# Fitting an antibody to a lysine and its neighbours on a glutaredoxin

A lysine, projecting from a β-strand into a cluster of antibody aspartates, was the landmark of this site on a glutaredoxin family protein from an Acidobacteriota bacterium.

Target sequence: MVMTITIYSRPGCHLCDEMKAVVTRTLERAGGDVRVEEVDISTDRDLEARYGLEIPVLLVSGRKVAKYRISEQELLRVIDQPQ

Starting antibody Fv: VH: QVQLVQSGAEVKKPGSSVKVSCKASGGTILFSAIGWVRQAPGQGLEWVGSVLPIHGMINYARKFQGRVTITADKSSNIAYMELTSLRFEDTAVYYCARMQGGVVSEGWVLDDDDKPVWGQGTTVTVSS VL: QSALTQPPSASGSPGQSVTISCTGTYNDIGGFRYASWYQQHAGKVPKLMIFENSKRPSGVPDRFSGSKSGNTASLTVSGLQAEDEADYYCSSTYYFGQYYVFGGGTKLTVL

Predicted starting complex, target first:
Amino acid sequence: MVMTITIYSRPGCHLCDEMKAVVTRTLERAGGDVRVEEVDISTDRDLEARYGLEIPVLLVSGRKVAKYRISEQELLRVIDQPQ
Amino acid sequence: QVQLVQSGAEVKKPGSSVKVSCKASGGTILFSAIGWVRQAPGQGLEWVGSVLPIHGMINYARKFQGRVTITADKSSNIAYMELTSLRFEDTAVYYCARMQGGVVSEGWVLDDDDKPVWGQGTTVTVSS
Amino acid sequence: QSALTQPPSASGSPGQSVTISCTGTYNDIGGFRYASWYQQHAGKVPKLMIFENSKRPSGVPDRFSGSKSGNTASLTVSGLQAEDEADYYCSSTYYFGQYYVFGGGTKLTVL
Repeated sequence: MVMTITIYSRPGCHLCDEMKAVVTRTLERAGGDVRVEEVDISTDRDLEARYGLEIPVLLVSGRKVAKYRISEQELLRVIDQPQ
Repeated sequence: QVQLVQSGAEVKKPGSSVKVSCKASGGTILFSAIGWVRQAPGQGLEWVGSVLPIHGMINYARKFQGRVTITADKSSNIAYMELTSLRFEDTAVYYCARMQGGVVSEGWVLDDDDKPVWGQGTTVTVSS
Repeated sequence: QSALTQPPSASGSPGQSVTISCTGTYNDIGGFRYASWYQQHAGKVPKLMIFENSKRPSGVPDRFSGSKSGNTASLTVSGLQAEDEADYYCSSTYYFGQYYVFGGGTKLTVL
């Protein structure tokens, strides 16, 4: 089973860039098979309407786990899952 | 406030299929997982699977893999669960629900569309 | 067989406190997994009472409290009232909401 990390973002979003950087650094340390998807919400009318003022949003396998910021320590806890 | 309204009771024969619907009113189901939980008579709760409607991301409990299909229709605001090859032990009340997951970030208030809500349940009886 | 073990029953008199335990393996409820508790009155749908180990949804009285230590989650109902008589189920979320396991349930009787 492959864990999927999804980031709702848009171009020009500083907090989104910071969250992407946290995700990248954390995955480099943790290893393992994790798929990362970035979703530009400006291309989806439903997502833009719902999250346009609340990005970035981080999801792990379809569940929201953070908005705006997450630390590497918090993310390590999230991706440290039972087998 | 969002309400989940399920389709009516069903009586089915062994080996047949049932499809239960779950319609949201007063809000949308798009942005949070809709789960399916069943409860056999006199028994506890058992998770069947879930869908995140905006992306169609689906997960099934291992026990039901191969017999269950969970879907969502974004335009109609309805989620569905279909269970095939019915057995007597599939007799249960089937609930759709928005179930609370974990939010890791400190200080977050639960979003309105993440608040828990349960449908009224659909009784499925498997009888010959 | 439920992945999470609860006592089949518990009881207390009005005004007392009752604690219901919920134990599983490290994989089922240990580590950073979040425990939740549901109340179910006879013939009614389950109601979420505790999420993220110890948080209460809006509208749940503060006499309901939860905790988790190691592989055991606990629900404490203080100031017990007749309306608290119900079945109580713990749950734990694998993989942050992708998979759920439930306890077998505890019937709480108010004496």

Heavy- and light-chain residues carry the prefixes H: and L:, target residues have none, and numbering is sequential along each chain. All structures were computed, and each effect came from comparing predicted interfaces rather than from measurement.

That lysine, Lys64, formed a basic patch with Arg50 and Lys67, facing CDR-H3. Elsewhere, H:Phe31 rested on the helix spanning Asp46 to Tyr51, while the light chain covered both ends of the target chain. Each variant was built on, and compared with, the best design so far, called the incumbent.

## H:p.Trp108Tyr

Bearing H:p.Trp108Tyr, the antibody was predicted to bind far less strongly. The CDR-H3 tryptophan had lain against Ala66 and Lys67; with tyrosine, no reliable complex emerged. The ring was smaller but still aromatic, and the contacts alone did not explain so large a loss.

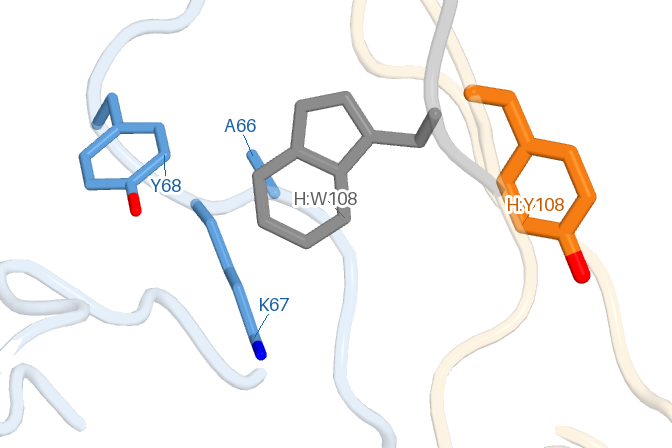
H:p.Trp108Tyr beside Ala66, Lys67 and Tyr68, with the old side chain gray, the new one orange and target residues blue. Here and below, any dashes link polar atoms that lie close in one sampled model; a bond that most other predictions lack is treated as absent in the text.

## H:p.Ala33Val/H:p.Asp114Asn/L:p.Tyr95Asn

When these mutations were made, predicted binding fell sharply and the antibody's placement became uncertain. H:Ala33 had made no steady contact, H:Asp114 had formed a salt bridge with Lys64, and L:Tyr95 had touched Met1, Met3 and Gln81. Neutralizing the aspartate may have hurt, but its effect was not isolated.

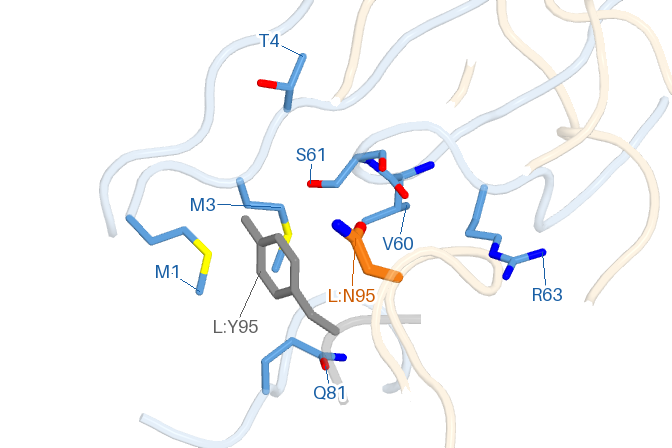
L:p.Tyr95Asn, overlaid on the incumbent's pose, near Met1, Met3 and Gln81.

## L:p.Arg33Phe/L:p.Tyr95Lys/L:p.Tyr100Trp

This variant looked like a far worse binder than the incumbent in the prediction, which found no convincing arrangement. L:Arg33 had leaned on Pro82, whereas L:Tyr100 had no regular partner. Lysine at L:95 put a charge where a ring had met methionines, one possible cost among several.

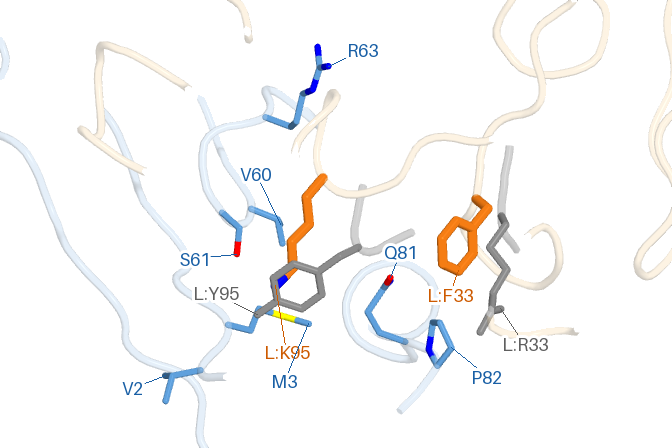
L:p.Tyr95Lys/L:p.Arg33Phe, overlaid on the incumbent's pose, near Met3, Gln81 and Pro82.

## H:p.Ala33Leu

With H:p.Ala33Leu, the antibody was expected to bind much more weakly, and its position was unresolved. The CDR-H1 alanine had no lasting target contact to lose, so the bulkier leucine perhaps crowded its surroundings.

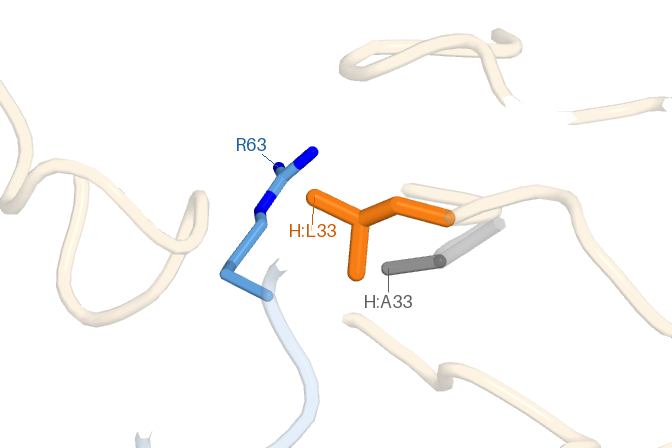
H:p.Ala33Leu, overlaid on the incumbent's pose, near Arg63.

## H:p.Asp111Tyr

Making H:p.Asp111Tyr sent computed binding far down and left no dependable complex. The CDR-H3 aspartate had formed salt bridges with Arg50, Lys64 and Lys67. Neutral tyrosine could not replace them, a loss that probably outweighed any relief of repulsion from nearby Glu54.

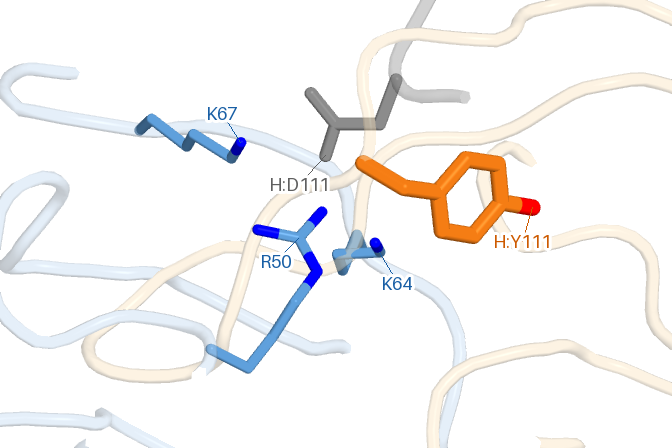
H:p.Asp111Tyr, overlaid on the incumbent's pose, with Arg50, Lys64 and Lys67.

## H:p.Phe31Tyr/L:p.Tyr95Lys/L:p.Gln98Lys

As modelled, this variant appeared a much poorer binder, with no settled orientation. H:Phe31 had nestled among Asp46, Leu47, Arg50 and Tyr51, L:Tyr95 against the N-terminal methionines, and L:Gln98 against Ser61. Burying either the added hydroxyl or the new charges could have been costly.

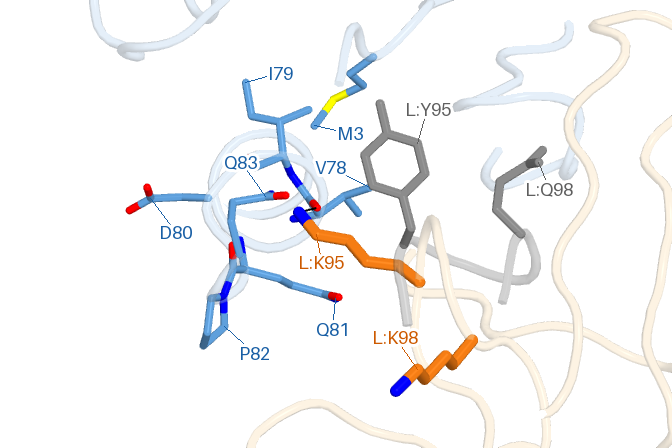
L:p.Tyr95Lys/L:p.Gln98Lys with Met3 and the stretch from Val78 to Gln83.

## H:p.Met57Ile/L:p.Tyr95Asn/L:p.Phe96Asn

Carrying these mutations, the antibody was predicted to bind far more strongly and became the incumbent. In CDR-H2, H:Ile57 touched Gly62 where methionine had touched Ser61. In CDR-L3, L:Asn95 kept the Met3 contact, gave up Met1 and Gln81, and hydrogen-bonded through its backbone to Ser61. L:Asn96 met Val60, whereas phenylalanine had covered Val65 and Val78.

Unmutated residues adjusted too. L:Gln98 left Ser61 for Met1 and a hydrogen bond to the Val2 backbone, H:His55 reached Val39, and H:Ser105 lost its bond to the Arg69 backbone. Trading bulky rings for small amides may have let CDR-L3 settle more comfortably, though no single mutation could be credited.

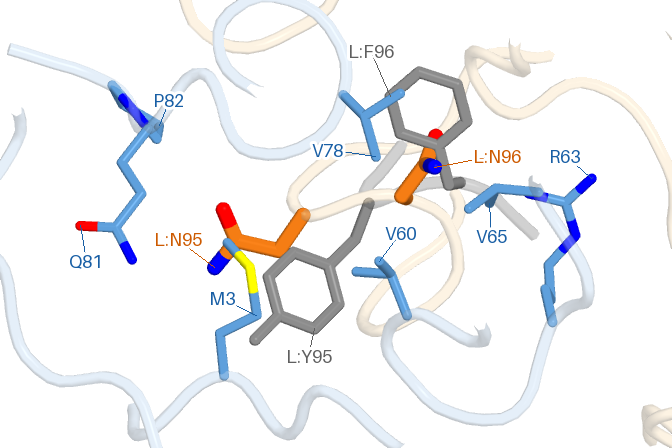
L:p.Tyr95Asn/L:p.Phe96Asn with Met3, Val60, Arg63, Val65 and Val78.

## H:p.Gly101Gln

Once H:p.Gly101Gln was introduced, predicted binding dropped steeply. Glycine and glutamine alike only grazed Arg63, but CDR-L3 lost its hydrogen bond to Ser61 and its packing against Val60 and Met1. Adding a side chain to CDR-H3 here may have disturbed how the neighbouring light-chain loop sat.

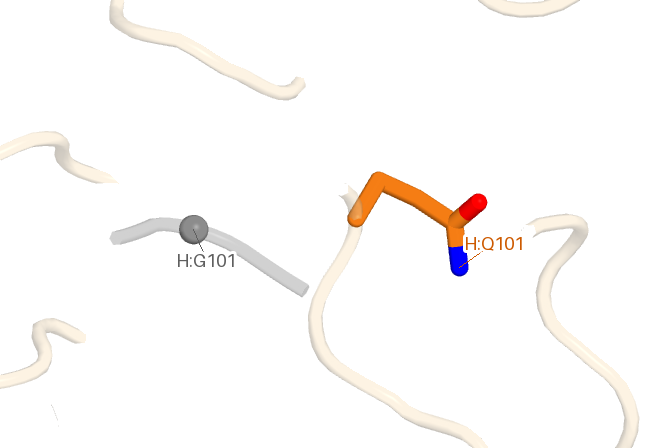
H:p.Gly101Gln, with the incumbent overlaid on the new pose and no target residue close enough to draw.

## H:p.Leu52Ile/H:p.Gly102Ser/L:p.Gln98Leu

This variant came out of the calculation as a far weaker binder that could not be placed reliably. H:Leu52 had rested on Gly62, and H:Gly102 had skimmed Arg63. Leucine at L:98 lacked the amide that had bonded to the Val2 backbone, although altered heavy-chain loop shapes could equally have been responsible.

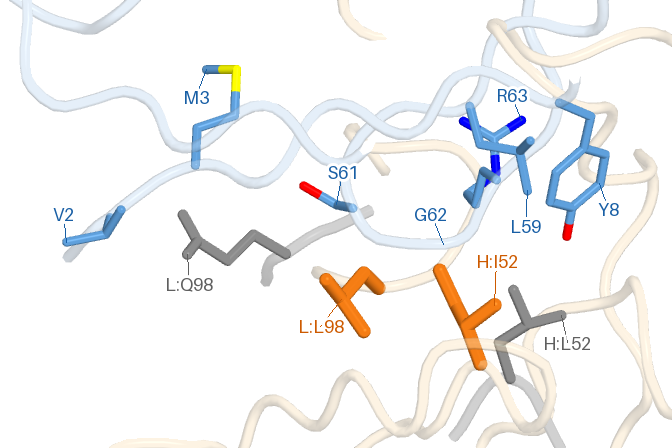
L:p.Gln98Leu/H:p.Leu52Ile, overlaid on the incumbent's pose, near Val2, Met3 and Gly62.

## H:p.Ser105Asp

Bearing H:p.Ser105Asp, the antibody was computed to bind far less strongly, without a well-defined complex. The CDR-H3 serine had hydrogen-bonded to the Val65 backbone and fitted against Ala66 and Ile70. Aspartate probably suited this snug, largely nonpolar spot poorly, especially with Glu74 nearby.

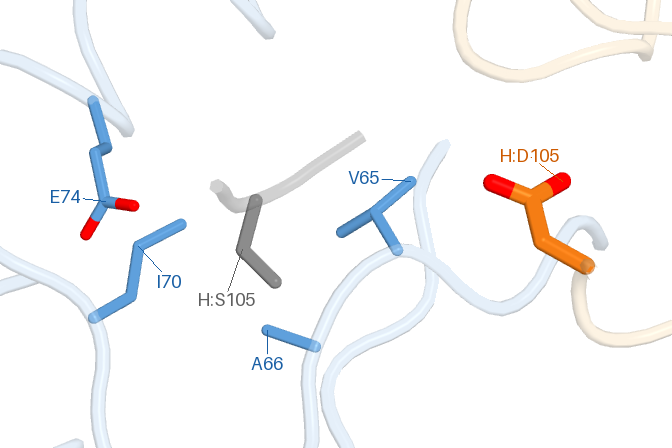
H:p.Ser105Asp, overlaid on the incumbent's pose, with Val65, Ala66, Ile70 and Glu74.

## H:p.Asp111Tyr, revisited

When H:p.Asp111Tyr was made in the newer incumbent, expected binding again plunged and the placement was doubtful. The aspartate had still bridged Arg50, Lys64 and Lys67, suggesting that its charge mattered in both backgrounds.

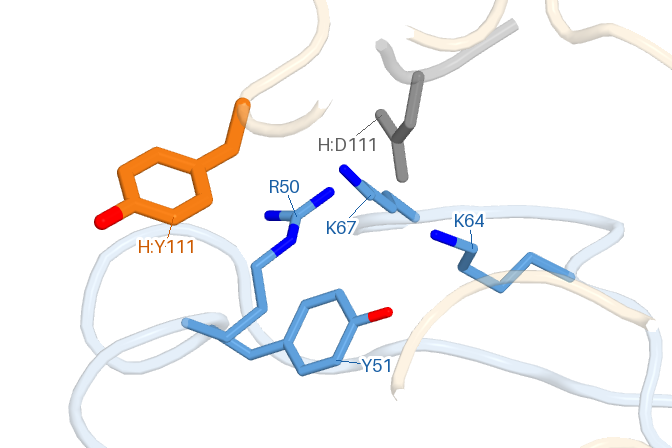
H:p.Asp111Tyr, overlaid on the incumbent's pose, with Arg50, Tyr51, Lys64 and Lys67.

## H:p.Trp108Tyr, revisited

The H:p.Trp108Tyr variant now looked like a better binder in the prediction and became the incumbent. Tyrosine lay along Lys64, Val65, Ala66 and Lys67, just as tryptophan had in this background. H:Ile57 let go of Gly62, and H:Ser105 of Ala66, so the contacts offered no clear reason for the gain.

The same mutation had badly hurt the starting design. The intervening mutations had broadened this position's reach along the strand, perhaps allowing a smaller ring to suffice.

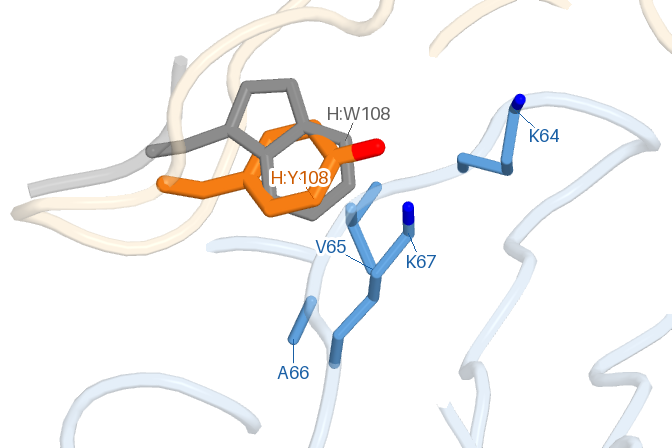
H:p.Trp108Tyr beside Lys64, Val65, Ala66 and Lys67.

## H:p.Leu52Ser

With H:p.Leu52Ser, the antibody was predicted to bind much less tightly. Leucine in CDR-H2 had covered Gly62, which serine scarcely reached. New contacts from H:Phe31 to Lys64, and from H:Ala33 and H:Met99 to Arg63, did not compensate. Because glycine offered no side chain, the antibody probably had to supply the bulk.

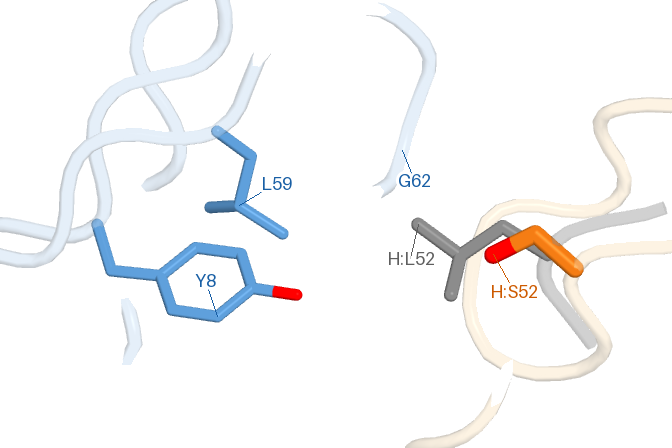
H:p.Leu52Ser with Tyr8, Leu59 and Gly62.

## L:p.Gly31Asn/L:p.Arg33Asn/L:p.Tyr34Phe

Making these CDR-L1 mutations greatly lowered modelled binding and left the complex ill defined. L:Gly31 had lacked a steady partner, L:Arg33 had only brushed Gln81 and Pro82, and L:Tyr34 had hardly reached Arg77. Such faint contacts did not explain the loss; a change in loop shape was one possibility.

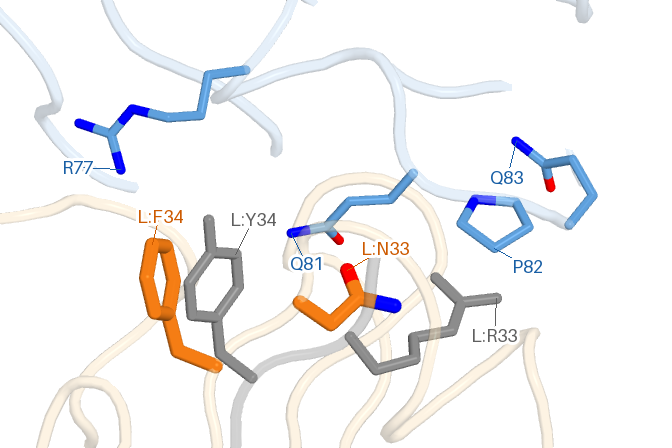
L:p.Arg33Asn/L:p.Tyr34Phe, overlaid on the incumbent's pose, near Arg77, Gln81 and Pro82.

## H:p.Ser32Asp/L:p.Asn95Phe/L:p.Tyr100Phe

By prediction, this variant seemed a far worse binder, lacking any trustworthy orientation. H:Ser32 and L:Tyr100 had contributed little direct contact, while L:Asn95 had engaged Met3 and Ser61. Restoring a ring there may have unseated CDR-L3, but the other mutations could not be excluded.

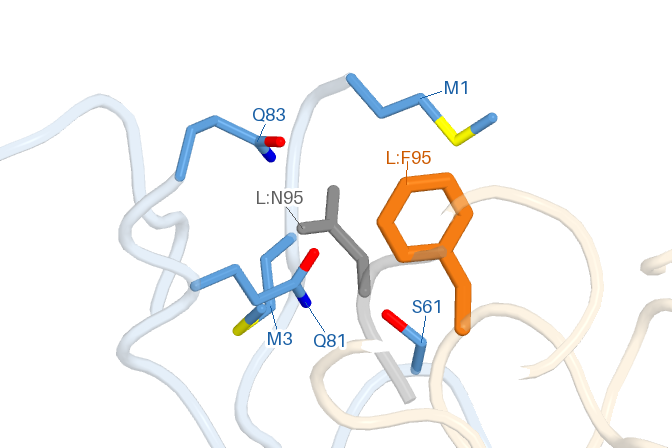
L:p.Asn95Phe with Met1, Met3, Ser61 and Gln81.

## H:p.Asp111Thr/L:p.Tyr26Trp/L:p.Asn96Gln

Carrying this combination, the antibody was expected to bind far more weakly and found no secure placement. Threonine removed the charge that H:Asp111 had offered the basic patch. L:Asn96 had touched Val60 and, in this incumbent, hydrogen-bonded to Arg63 and the Val78 backbone, a geometry the longer glutamine might have missed. Either seemed a likelier cause than replacing L:Tyr26, which had no consistent target contact.

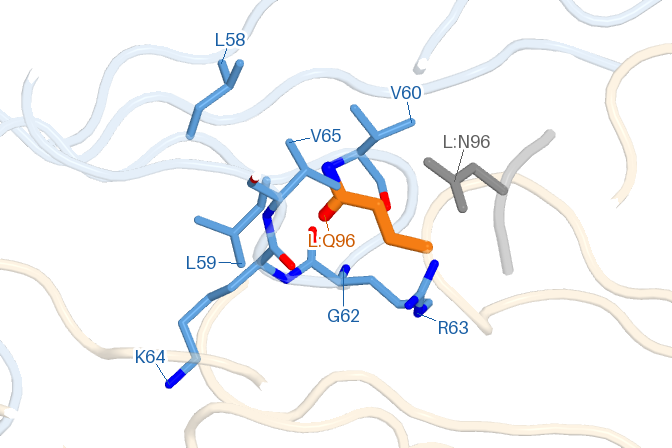
L:p.Asn96Gln, overlaid on the incumbent's pose, near Val60, Arg63 and Val65.

## L:p.Tyr26Asp

When L:p.Tyr26Asp was made, predicted binding stayed about the same, and the incumbent was kept. Neither side chain at this CDR-L1 position steadily touched the target, which probably explained the tolerance. H:Ser105 regained its Ala66 contact without evident benefit.

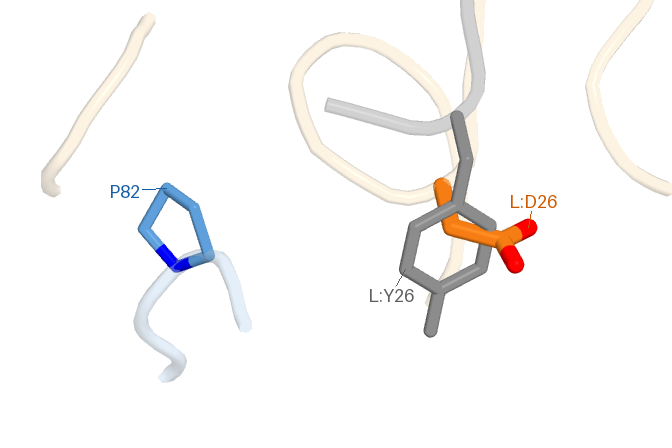
L:p.Tyr26Asp with Pro82.

## H:p.Met57Ile/H:p.Trp108Tyr/L:p.Tyr95Asn/L:p.Phe96Asn

The best design overall carried these mutations and was predicted to bind far more strongly than the starting antibody, through a confidently modelled interface.

Final sequence: VH: QVQLVQSGAEVKKPGSSVKVSCKASGGTILFSAIGWVRQAPGQGLEWVGSVLPIHGIINYARKFQGRVTITADKSSNIAYMELTSLRFEDTAVYYCARMQGGVVSEGYVLDDDDKPVWGQGTTVTVSS VL: QSALTQPPSASGSPGQSVTISCTGTYNDIGGFRYASWYQQHAGKVPKLMIFENSKRPSGVPDRFSGSKSGNTASLTVSGLQAEDEADYYCSSTYNNGQYYVFGGGTKLTVL

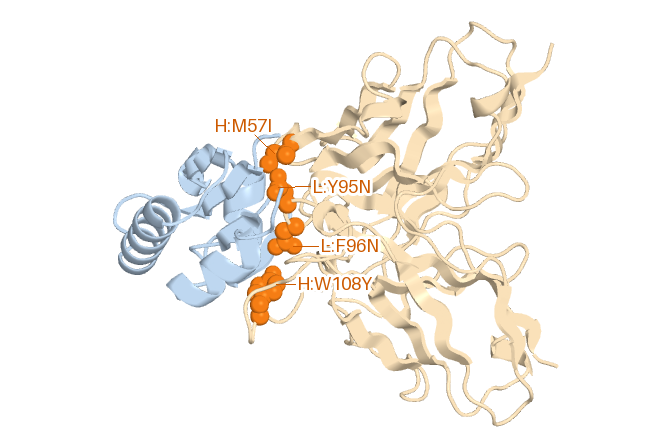
The whole final complex, with the target pale blue, the antibody pale orange and the mutated side chains as orange spheres.

## What the target wanted from a binder

The predictions favored negative charge opposite Arg50, Lys64 and Lys67, supplied by H:Asp111 with H:Asp113 and H:Asp114 alongside. Along the strand from Lys64 to Lys67, they favored a small, neutral hydrogen-bonding residue at H:105 and a ring at H:108, where tyrosine beat tryptophan only after the CDR-H2 and CDR-L3 mutations.

Hydrophobic bulk at H:Leu52 appeared to suit Gly62. H:Phe31 and H:Ile54 on the helix, and H:His55 against Tyr8, also carried the interface, though none was tested alone. In CDR-L3, compact, polar asparagines at L:95 and L:96 were favored as a package with H:Ile57.

The predictions argued against removing the charge at H:111, adding one at H:105, shrinking H:Leu52 to serine, or enlarging H:Ala33 or H:Gly101, where having little target contact did not make a position free to change.